# Side-chain substitutions in a nanobody directed at FtsK/SpoIIIE

A surface that mixes carboxylates with aromatic rings poses a chemical problem: a binder must cover the rings without stripping water from charges that it cannot pair. The site studied here, on the cell division protein FtsK/SpoIIIE from Actinomycetota, was such a surface, formed largely by loops. The effects described come from a model that predicts structures, so both poses and outcomes are computed and may not hold for real binding.

Target sequence: MSLLEFWPDYGPGPLLTEDGKPADLQSLGLSGELVEELECWNGQYAEEKIPVDGNGDSAWLGEGRSLLLRTRDALACDVEVVVTEPWWGEDPT

Starting nanobody: QVQLQESGGGSVQAGGSLTLSCAASGYKFSTLSMGWFRQAPGKENEGVAAIDFSGRFTTYADSVKGRFTISRDNAKDTVYLRMNSLKPEDTAIYYCASLRRRRGLSPDAAYWGQGTQVTVSS

In silico complex, binder last:
Amino acid sequence: MSLLEFWPDYGPGPLLTEDGKPADLQSLGLSGELVEELECWNGQYAEEKIPVDGNGDSAWLGEGRSLLLRTRDALACDVEVVVTEPWWGEDPT
Amino acid sequence: QVQLQESGGGSVQAGGSLTLSCAASGYKFSTLSMGWFRQAPGKENEGVAAIDFSGRFTTYADSVKGRFTISRDNAKDTVYLRMNSLKPEDTAIYYCASLRRRRGLSPDAAYWGQGTQVTVSS
Repeated sequence: MSLLEFWPDYGPGPLLTEDGKPADLQSLGLSGELVEELECWNGQYAEEKIPVDGNGDSAWLGEGRSLLLRTRDALACDVEVVVTEPWWGEDPT
Repeated sequence: QVQLQESGGGSVQAGGSLTLSCAASGYKFSTLSMGWFRQAPGKENEGVAAIDFSGRFTTYADSVKGRFTISRDNAKDTVYLRMNSLKPEDTAIYYCASLRRRRGLSPDAAYWGQGTQVTVSS
């Protein structure tokens, strides 16, 4: 079982490997279209997007939740994606 | 603009301990991920430790794991590096930095401190 973390951030993302480094999205078997959507969405990240000192950006957060589910559906069945932040629509690990 | 001020550097014998502090001002510290970097004479800048804005996630260079601990106190706008079991190889100028990435030891920092010297003698 391979483990990835959903973690949008400045620079490469939004998936991390277990050691906290950006995952190579091109190597995960995802469609080119989904890779582009993940990268474009992640590229919109800024501090105000997440609800740390405010409400965050509800539209951007909602897009993220949808991308999380679509990414899980597209990954091989032995690849797991976890979250560690409370705003992705499920209890963090 | 963020201003970062390191303190706590000095000289210590091998096996000793030292704690560095980095005070931040001029921005919302609670939104900043922070890191410590070091540069020894004749060597490239090296990431030492990083801590995310929430304090939940830390990352360490392999050379310091188990000996160094990064922490933060958001009430005091301060990040710390506790260094135990110091070795002569740890001798360097240590820099505090605010990181662009929320997680990990990326050298892509938005703001840097001026540095504080740590010298470990055998």

Residues are numbered sequentially along each chain, without an antibody numbering scheme. At the start, the binder's CDR3 loop lay against the target's N-terminal stretch, while CDR2 met target Trp7, Ile50, Val52 and Thr84. Each round modified the baseline, meaning the best design up to that point, and was compared with it.

## Round 1: Arg101 to Ser

Binder Arg101, in CDR3, was replaced by serine. The arginine had formed a salt bridge with target Asp9 and hydrogen bonds to the backbone of Tyr10 and Pro12. Predicted binding was reduced, and the baseline was kept. The variant could not be placed reliably, perhaps because the starting design depended on polar contacts beyond serine's reach.

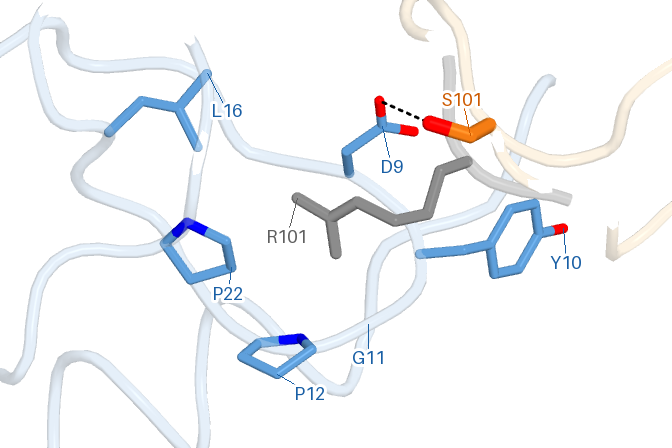
Arg101 to Ser near target Asp9, Tyr10 and Pro12, with the old side chain in gray, the new one in orange and target residues in blue. These views use one predicted model apiece and draw its polar contacts as dashes; a bond that most other predictions lack is treated as absent in the text.

## Round 2: Arg100 to Gly

The neighbouring binder residue, Arg100, which rested against target Tyr10, became glycine. By the model, this variant was less likely to bind, and it was discarded. No dependable pose emerged. Glycine would leave the tyrosine ring uncovered and might also loosen the loop.

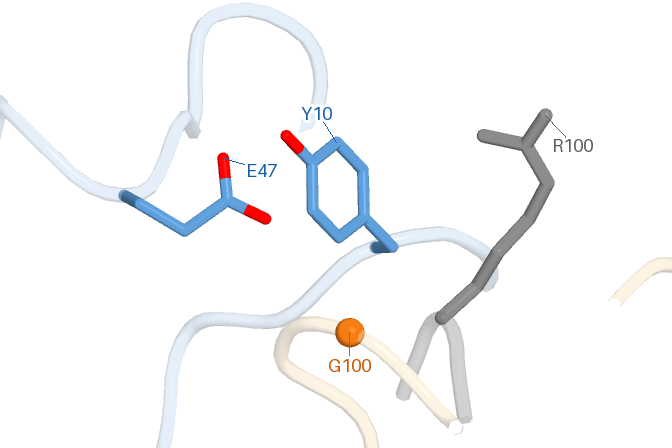
Arg100 to Gly, overlaid on the earlier pose, with target Tyr10 and Glu47.

## Round 3: Gly104 to Ser

Serine was substituted for binder Gly104, a CDR3 residue with no persistent target contact. The predicted effect was negative, so the glycine stayed. The pose became uncertain, a result the contacts did not explain; the loop may need a backbone conformation that glycine adopts more easily.

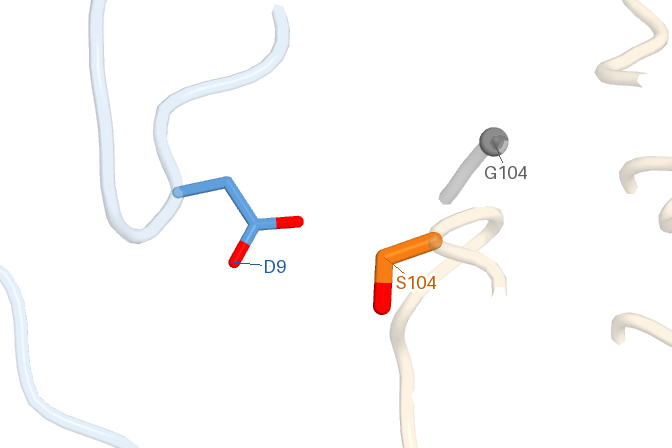
Gly104 to Ser beside target Asp9.

## Round 4: Arg100 to Lys

Binder Arg100, lying on target Tyr10, was exchanged for lysine. Predicted binding was improved, and this variant became the baseline. Lysine leaned on the same ring, so the contacts did not account for the gain. It preserved a long, positively charged chain, and its smaller tip may have fitted more easily.

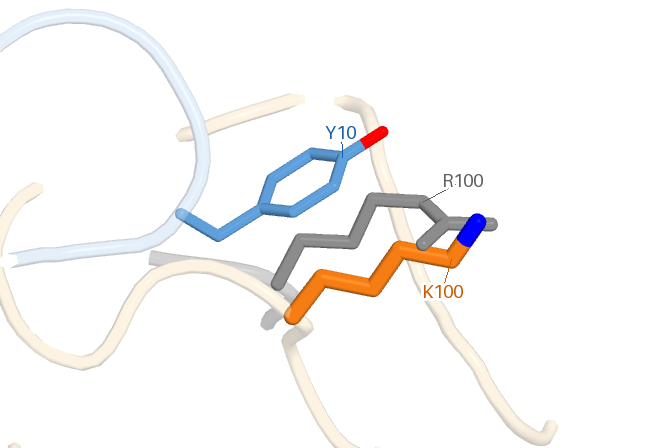
Arg100 to Lys beside target Tyr10.

## Round 5: Phe53 to Tyr

In CDR2, binder Phe53, which in this baseline touched target Val52, was changed to tyrosine. The resulting design was predicted to bind more tightly and was carried forward. Tyr53 kept that contact, extended to target Trp7 and Trp87, and hydrogen-bonded to Glu85. Its hydroxyl probably anchored the ring, suiting a patch where nonpolar groups adjoin a carboxylate.

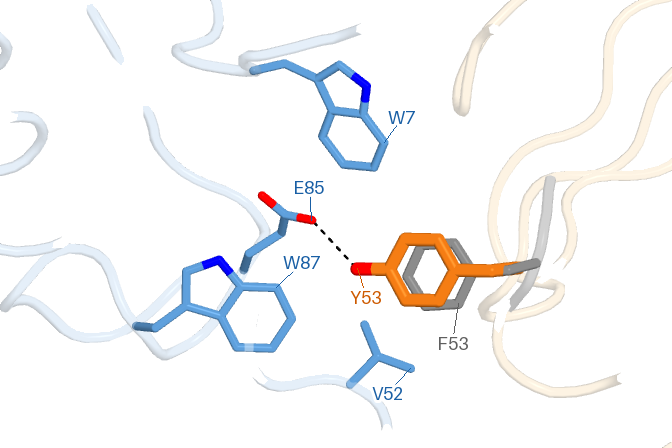
Phe53 to Tyr among target Trp7, Val52, Glu85 and Trp87.

## Round 6: Ser30 to Lys, Leu99 to Ser and Arg101 to Ser

Three binder substitutions were combined: Ser30 to Lys in CDR1, and Leu99 to Ser and Arg101 to Ser in CDR3. Ser30 had grazed target Val52 and Asp53, while Leu99 had no lasting contact. Arg101 had lain against target Asp9 and Tyr10, retaining its salt bridge and hydrogen bonds. Predicted binding was stronger, and all three entered the baseline.

Lys30 remained peripheral, Ser99 stayed clear of the target, and Ser101 only brushed Asp9 and Tyr10. Elsewhere, binder Thr31 met target Glu47, binder Tyr53 settled against target Glu85, and binder Arg102 hydrogen-bonded to target Tyr45, although binder Arg103 left target Leu16. No single substitution could be credited. Since Ser101 alone had been unfavourable in round 1, its effect apparently depended on the surrounding sequence.

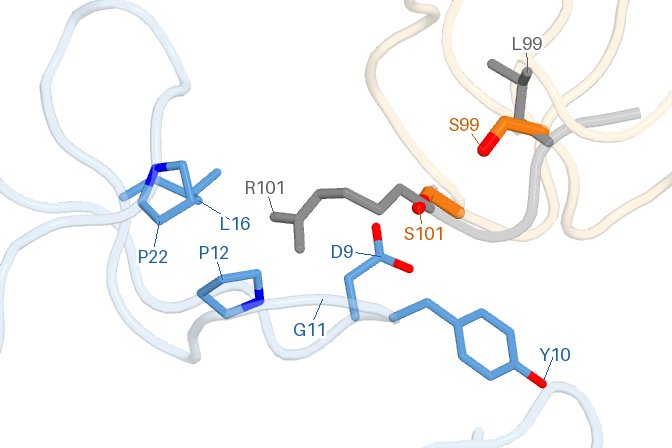
Arg101 to Ser and Leu99 to Ser, with target Asp9, Tyr10, Pro12 and Leu16.

## Round 7: Ser101 to Asn

Binder Ser101, in light contact with target Asp9 and Tyr10, became asparagine. Predicted binding was essentially unchanged, and serine was retained. Asn101 lay against Asp9 and hydrogen-bonded to the Tyr10 backbone, but that bond may only have replaced a comparable one to water.

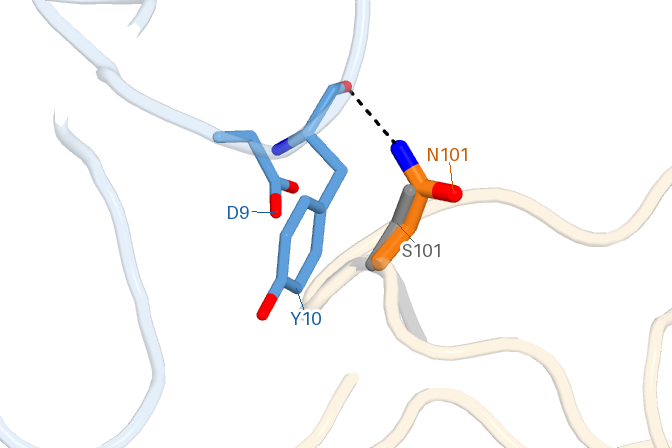
Ser101 to Asn beside target Asp9 and Tyr10.

## Round 8: Asp52 to Gly, Tyr53 to Phe and Ser101 to Thr

In the binder, Asp52 became glycine, Tyr53 phenylalanine and Ser101 threonine. Asp52 had skimmed target Trp7, Tyr53 had joined the tryptophans, Val52 and Glu85, and Ser101 had brushed Asp9 and Tyr10. Predicted binding was much weaker, and the set was rejected. The model found no convincing pose. Losing the tyrosine hydroxyl plausibly contributed, in keeping with round 5, but the three effects could not be separated.

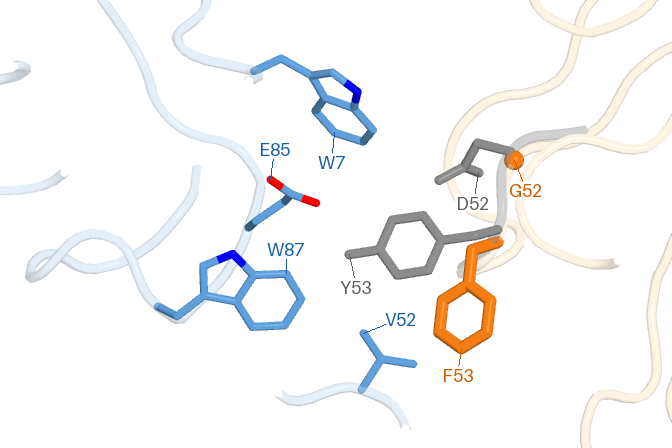
Tyr53 to Phe and Asp52 to Gly, overlaid on the earlier pose, with target Trp7, Val52, Glu85 and Trp87.

## Round 9: Arg103 to Thr

Threonine replaced binder Arg103, which had formed a salt bridge with target Glu5, rested on Trp7 and hydrogen-bonded through its backbone to Asp9. The model judged the variant far less likely to bind, so arginine was kept. No reliable complex was obtained. A short, neutral side chain presumably could not both cover the indole ring and pair with the glutamate.

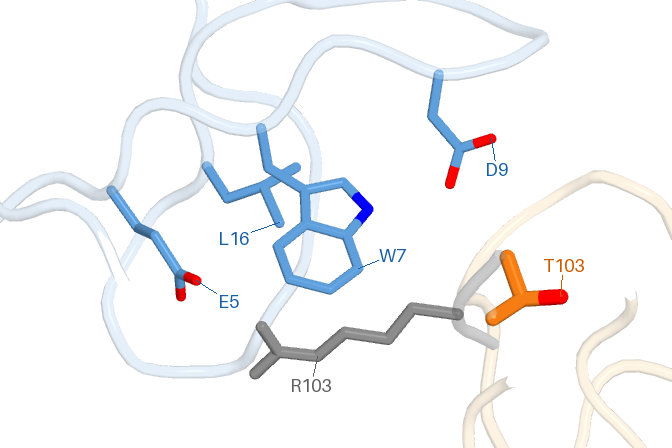
Arg103 to Thr, overlaid on the earlier pose, with target Glu5, Trp7, Asp9 and Leu16.

## Round 10: Lys28 to His, Ser101 to Leu and Arg102 to Gly

Binder Lys28, against target Glu47, became histidine; Ser101, at the edge of target Asp9 and Tyr10, became leucine; and Arg102 became glycine. That arginine had nestled among target Trp7, Asp9, Tyr45 and Ile50, with a salt bridge to Glu85 and hydrogen bonds to Tyr45, Asp9 and the Pro8 backbone. Predicted binding was sharply reduced, and the baseline stood. The variant lacked a trustworthy pose. Removing so well connected an arginine was the likeliest cause, although it was not tested alone.

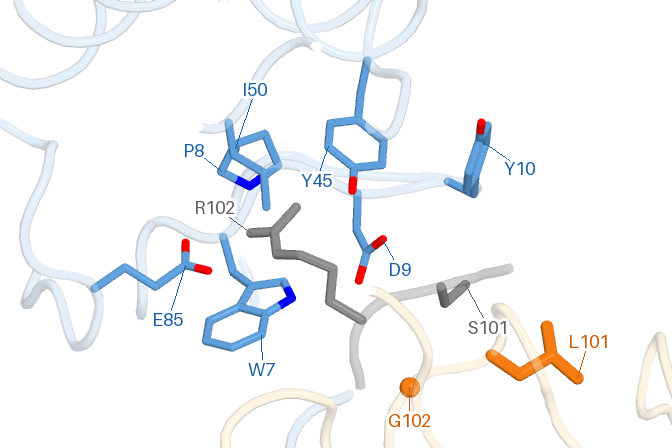
Arg102 to Gly and Ser101 to Leu, overlaid on the earlier pose, with target Trp7, Asp9, Tyr45, Ile50 and Glu85.

## Round 11: Tyr53 to Arg

Arginine took the place of binder Tyr53, which had contacted target Trp7, Val52 and Trp87 and hydrogen-bonded to Glu85. The predicted effect was strongly negative, and tyrosine remained. The binder's placement became doubtful. Although arginine could in principle pair with Glu85, this partly nonpolar patch seemed to favour a rigid, neutral ring.

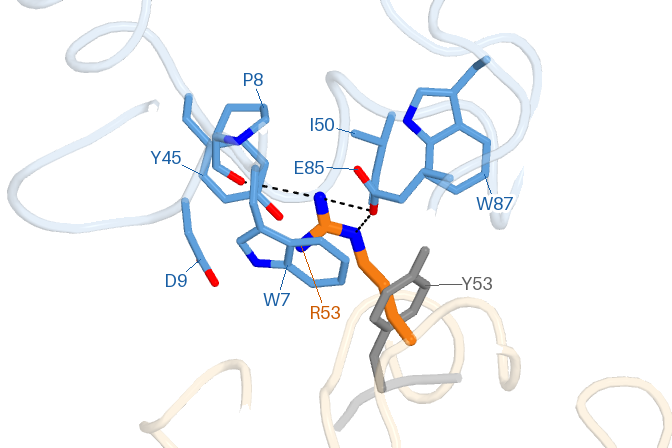
Tyr53 to Arg near target Trp7, Ile50, Glu85 and Trp87.

## Round 12: Lys100 to Ile

Binder Lys100, which lay along target Tyr10, was changed to isoleucine. This variant was predicted to bind much more weakly and was dropped. Ile100 scarcely reached the ring. Binder Tyr53 shifted from target Trp7 and Glu85 towards Ile50, and binder Thr31 lost target Glu47. New contacts, from binder Lys28 to target Asp53 and from binder Ser99 to target Glu47, did not compensate. Together with the glycine result, this suggested a need for length, positive charge or both.

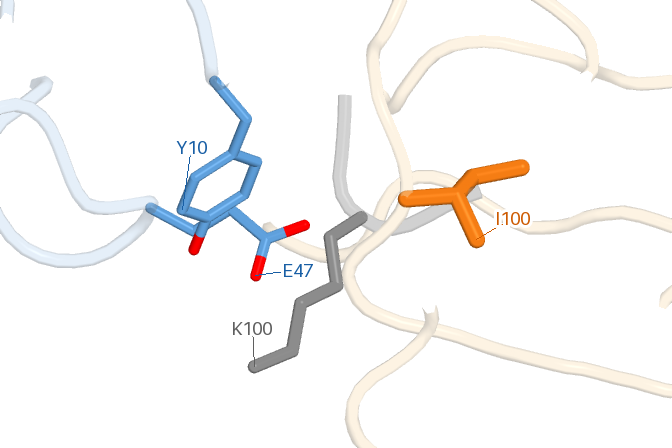
Lys100 to Ile with target Tyr10 and Glu47.

## Round 13: Asp52 to Phe

Phenylalanine was introduced in place of binder Asp52, which only just touched target Trp7. Predicted binding was greatly reduced, leaving the baseline as it was. No well-defined pose was found. The slight original contact did not explain this; the ring may have crowded the interface, or aspartate may have helped to shape CDR2.

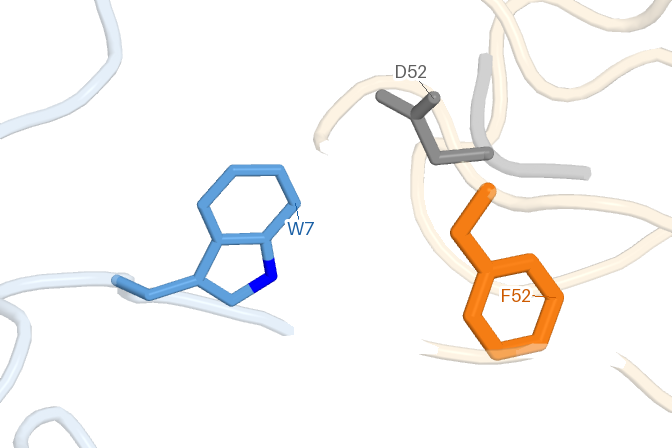
Asp52 to Phe beside target Trp7.

## Round 14: Asp52 to Thr, Tyr53 to Ile and Arg56 to Asp

Within CDR2, Asp52 became threonine, Tyr53 isoleucine and Arg56 aspartate. These had respectively grazed target Trp7, occupied the patch around target Glu85, and hydrogen-bonded to the backbone of target Thr84. The combination was far less likely to bind, by the model, and was not adopted.

The binder shifted. Its Thr52 met target Thr84, Ile53 contacted both tryptophans and bonded to Glu85 through its backbone, and Asp56 skimmed target Pro86 and Pro92. Gains included a salt bridge from binder Lys30 to target Asp53, but binder Thr31, Phe57 and Lys100 lost target Val52, Trp7 and Tyr10, respectively. Charge reversal near an acidic surface may have contributed, though no substitution was isolated.

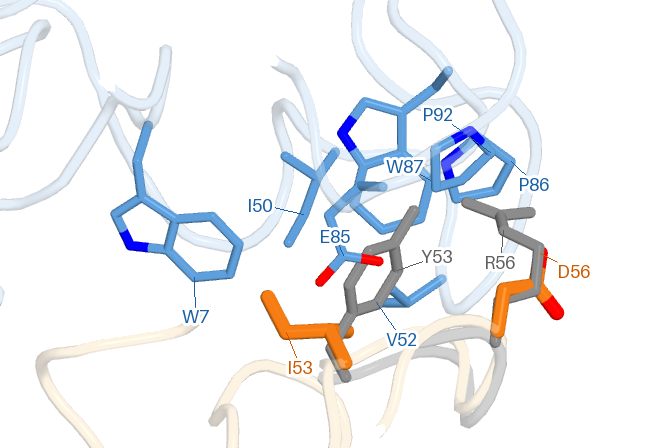
Tyr53 to Ile and Arg56 to Asp, with the old binder overlaid on the new pose, near target Trp7, Glu85, Pro86, Trp87 and Pro92.

## Round 15: Ser101 to Arg

Binder Ser101, in marginal contact with target Asp9 and Tyr10, was returned to arginine. Predicted binding stayed about the same, and the baseline kept serine. Arg101 rested on both residues and hydrogen-bonded to the Tyr10 backbone, without recovering its salt bridge. The gain in round 6 therefore probably arose from Lys30, Ser99 or both.

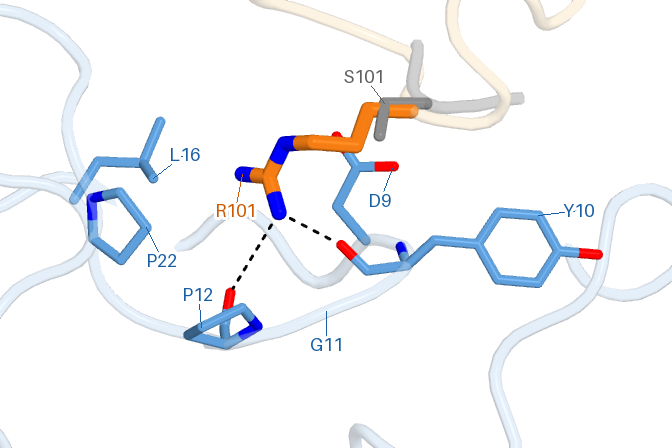
Ser101 to Arg near target Asp9, Tyr10 and Pro12.

## Round 16: Ser101 to Tyr

Tyrosine replaced binder Ser101 at the fringe of target Asp9 and Tyr10. Much weaker binding was predicted, and the substitution was rejected. Tyr101 pressed against both residues, while binder Arg103 lost its backbone hydrogen bond to Asp9. Because the long but flexible arginine had been tolerated, rigid bulk probably disturbed the loop.

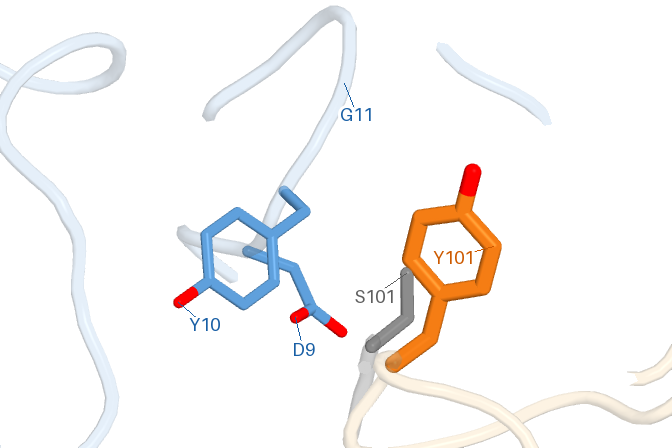
Ser101 to Tyr beside target Asp9, Tyr10 and Gly11.

## The resulting design

The best design was that of round 6, carrying Ser30 to Lys, Phe53 to Tyr, Leu99 to Ser, Arg100 to Lys and Arg101 to Ser. Its predicted binding was far stronger than that of the starting nanobody, and its interface was modelled with confidence.

Final nanobody: QVQLQESGGGSVQAGGSLTLSCAASGYKFKTLSMGWFRQAPGKENEGVAAIDYSGRFTTYADSVKGRFTISRDNAKDTVYLRMNSLKPEDTAIYYCASSKSRRGLSPDAAYWGQGTQVTVSS

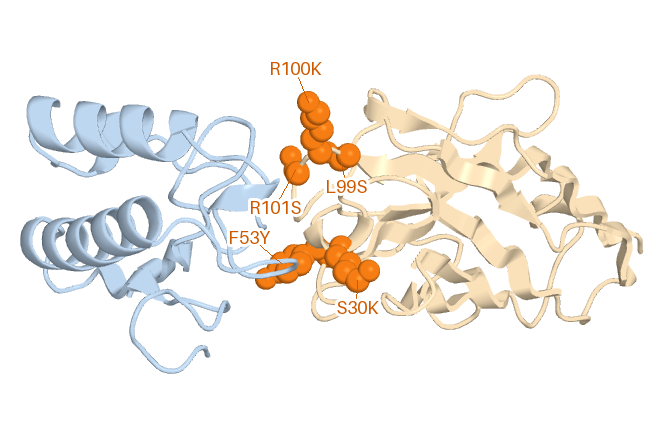
The final complex, with the target in pale blue, the binder in pale orange and the substituted side chains as orange spheres.

## What this target asks of a binder

The predictions favoured long, basic CDR3 side chains that could lie along aromatic rings and reach nearby carboxylates. Binder Arg103 served target Trp7 and Glu5, and lysine was the preferred residue tried at position 100, against target Tyr10. Arg102 linked target Trp7, Tyr45 and Glu85, although the case for it rested on contacts and a combined substitution. In CDR2, the model preferred tyrosine at position 53, which offered a ring to the tryptophans and a hydroxyl to Glu85. Binder Arg56 and Phe57 near target Thr84, and Lys28 and Thr31 near target Glu47, completed the interface but were never varied alone.

Once the other substitutions were in place, binder position 101 accepted serine, asparagine or arginine, and extra contacts there brought no predicted benefit. The predictions argued against short, neutral residues at binder positions 100 and 103, arginine at 53, aromatic bulk at 52 or 101, and serine in place of Gly104.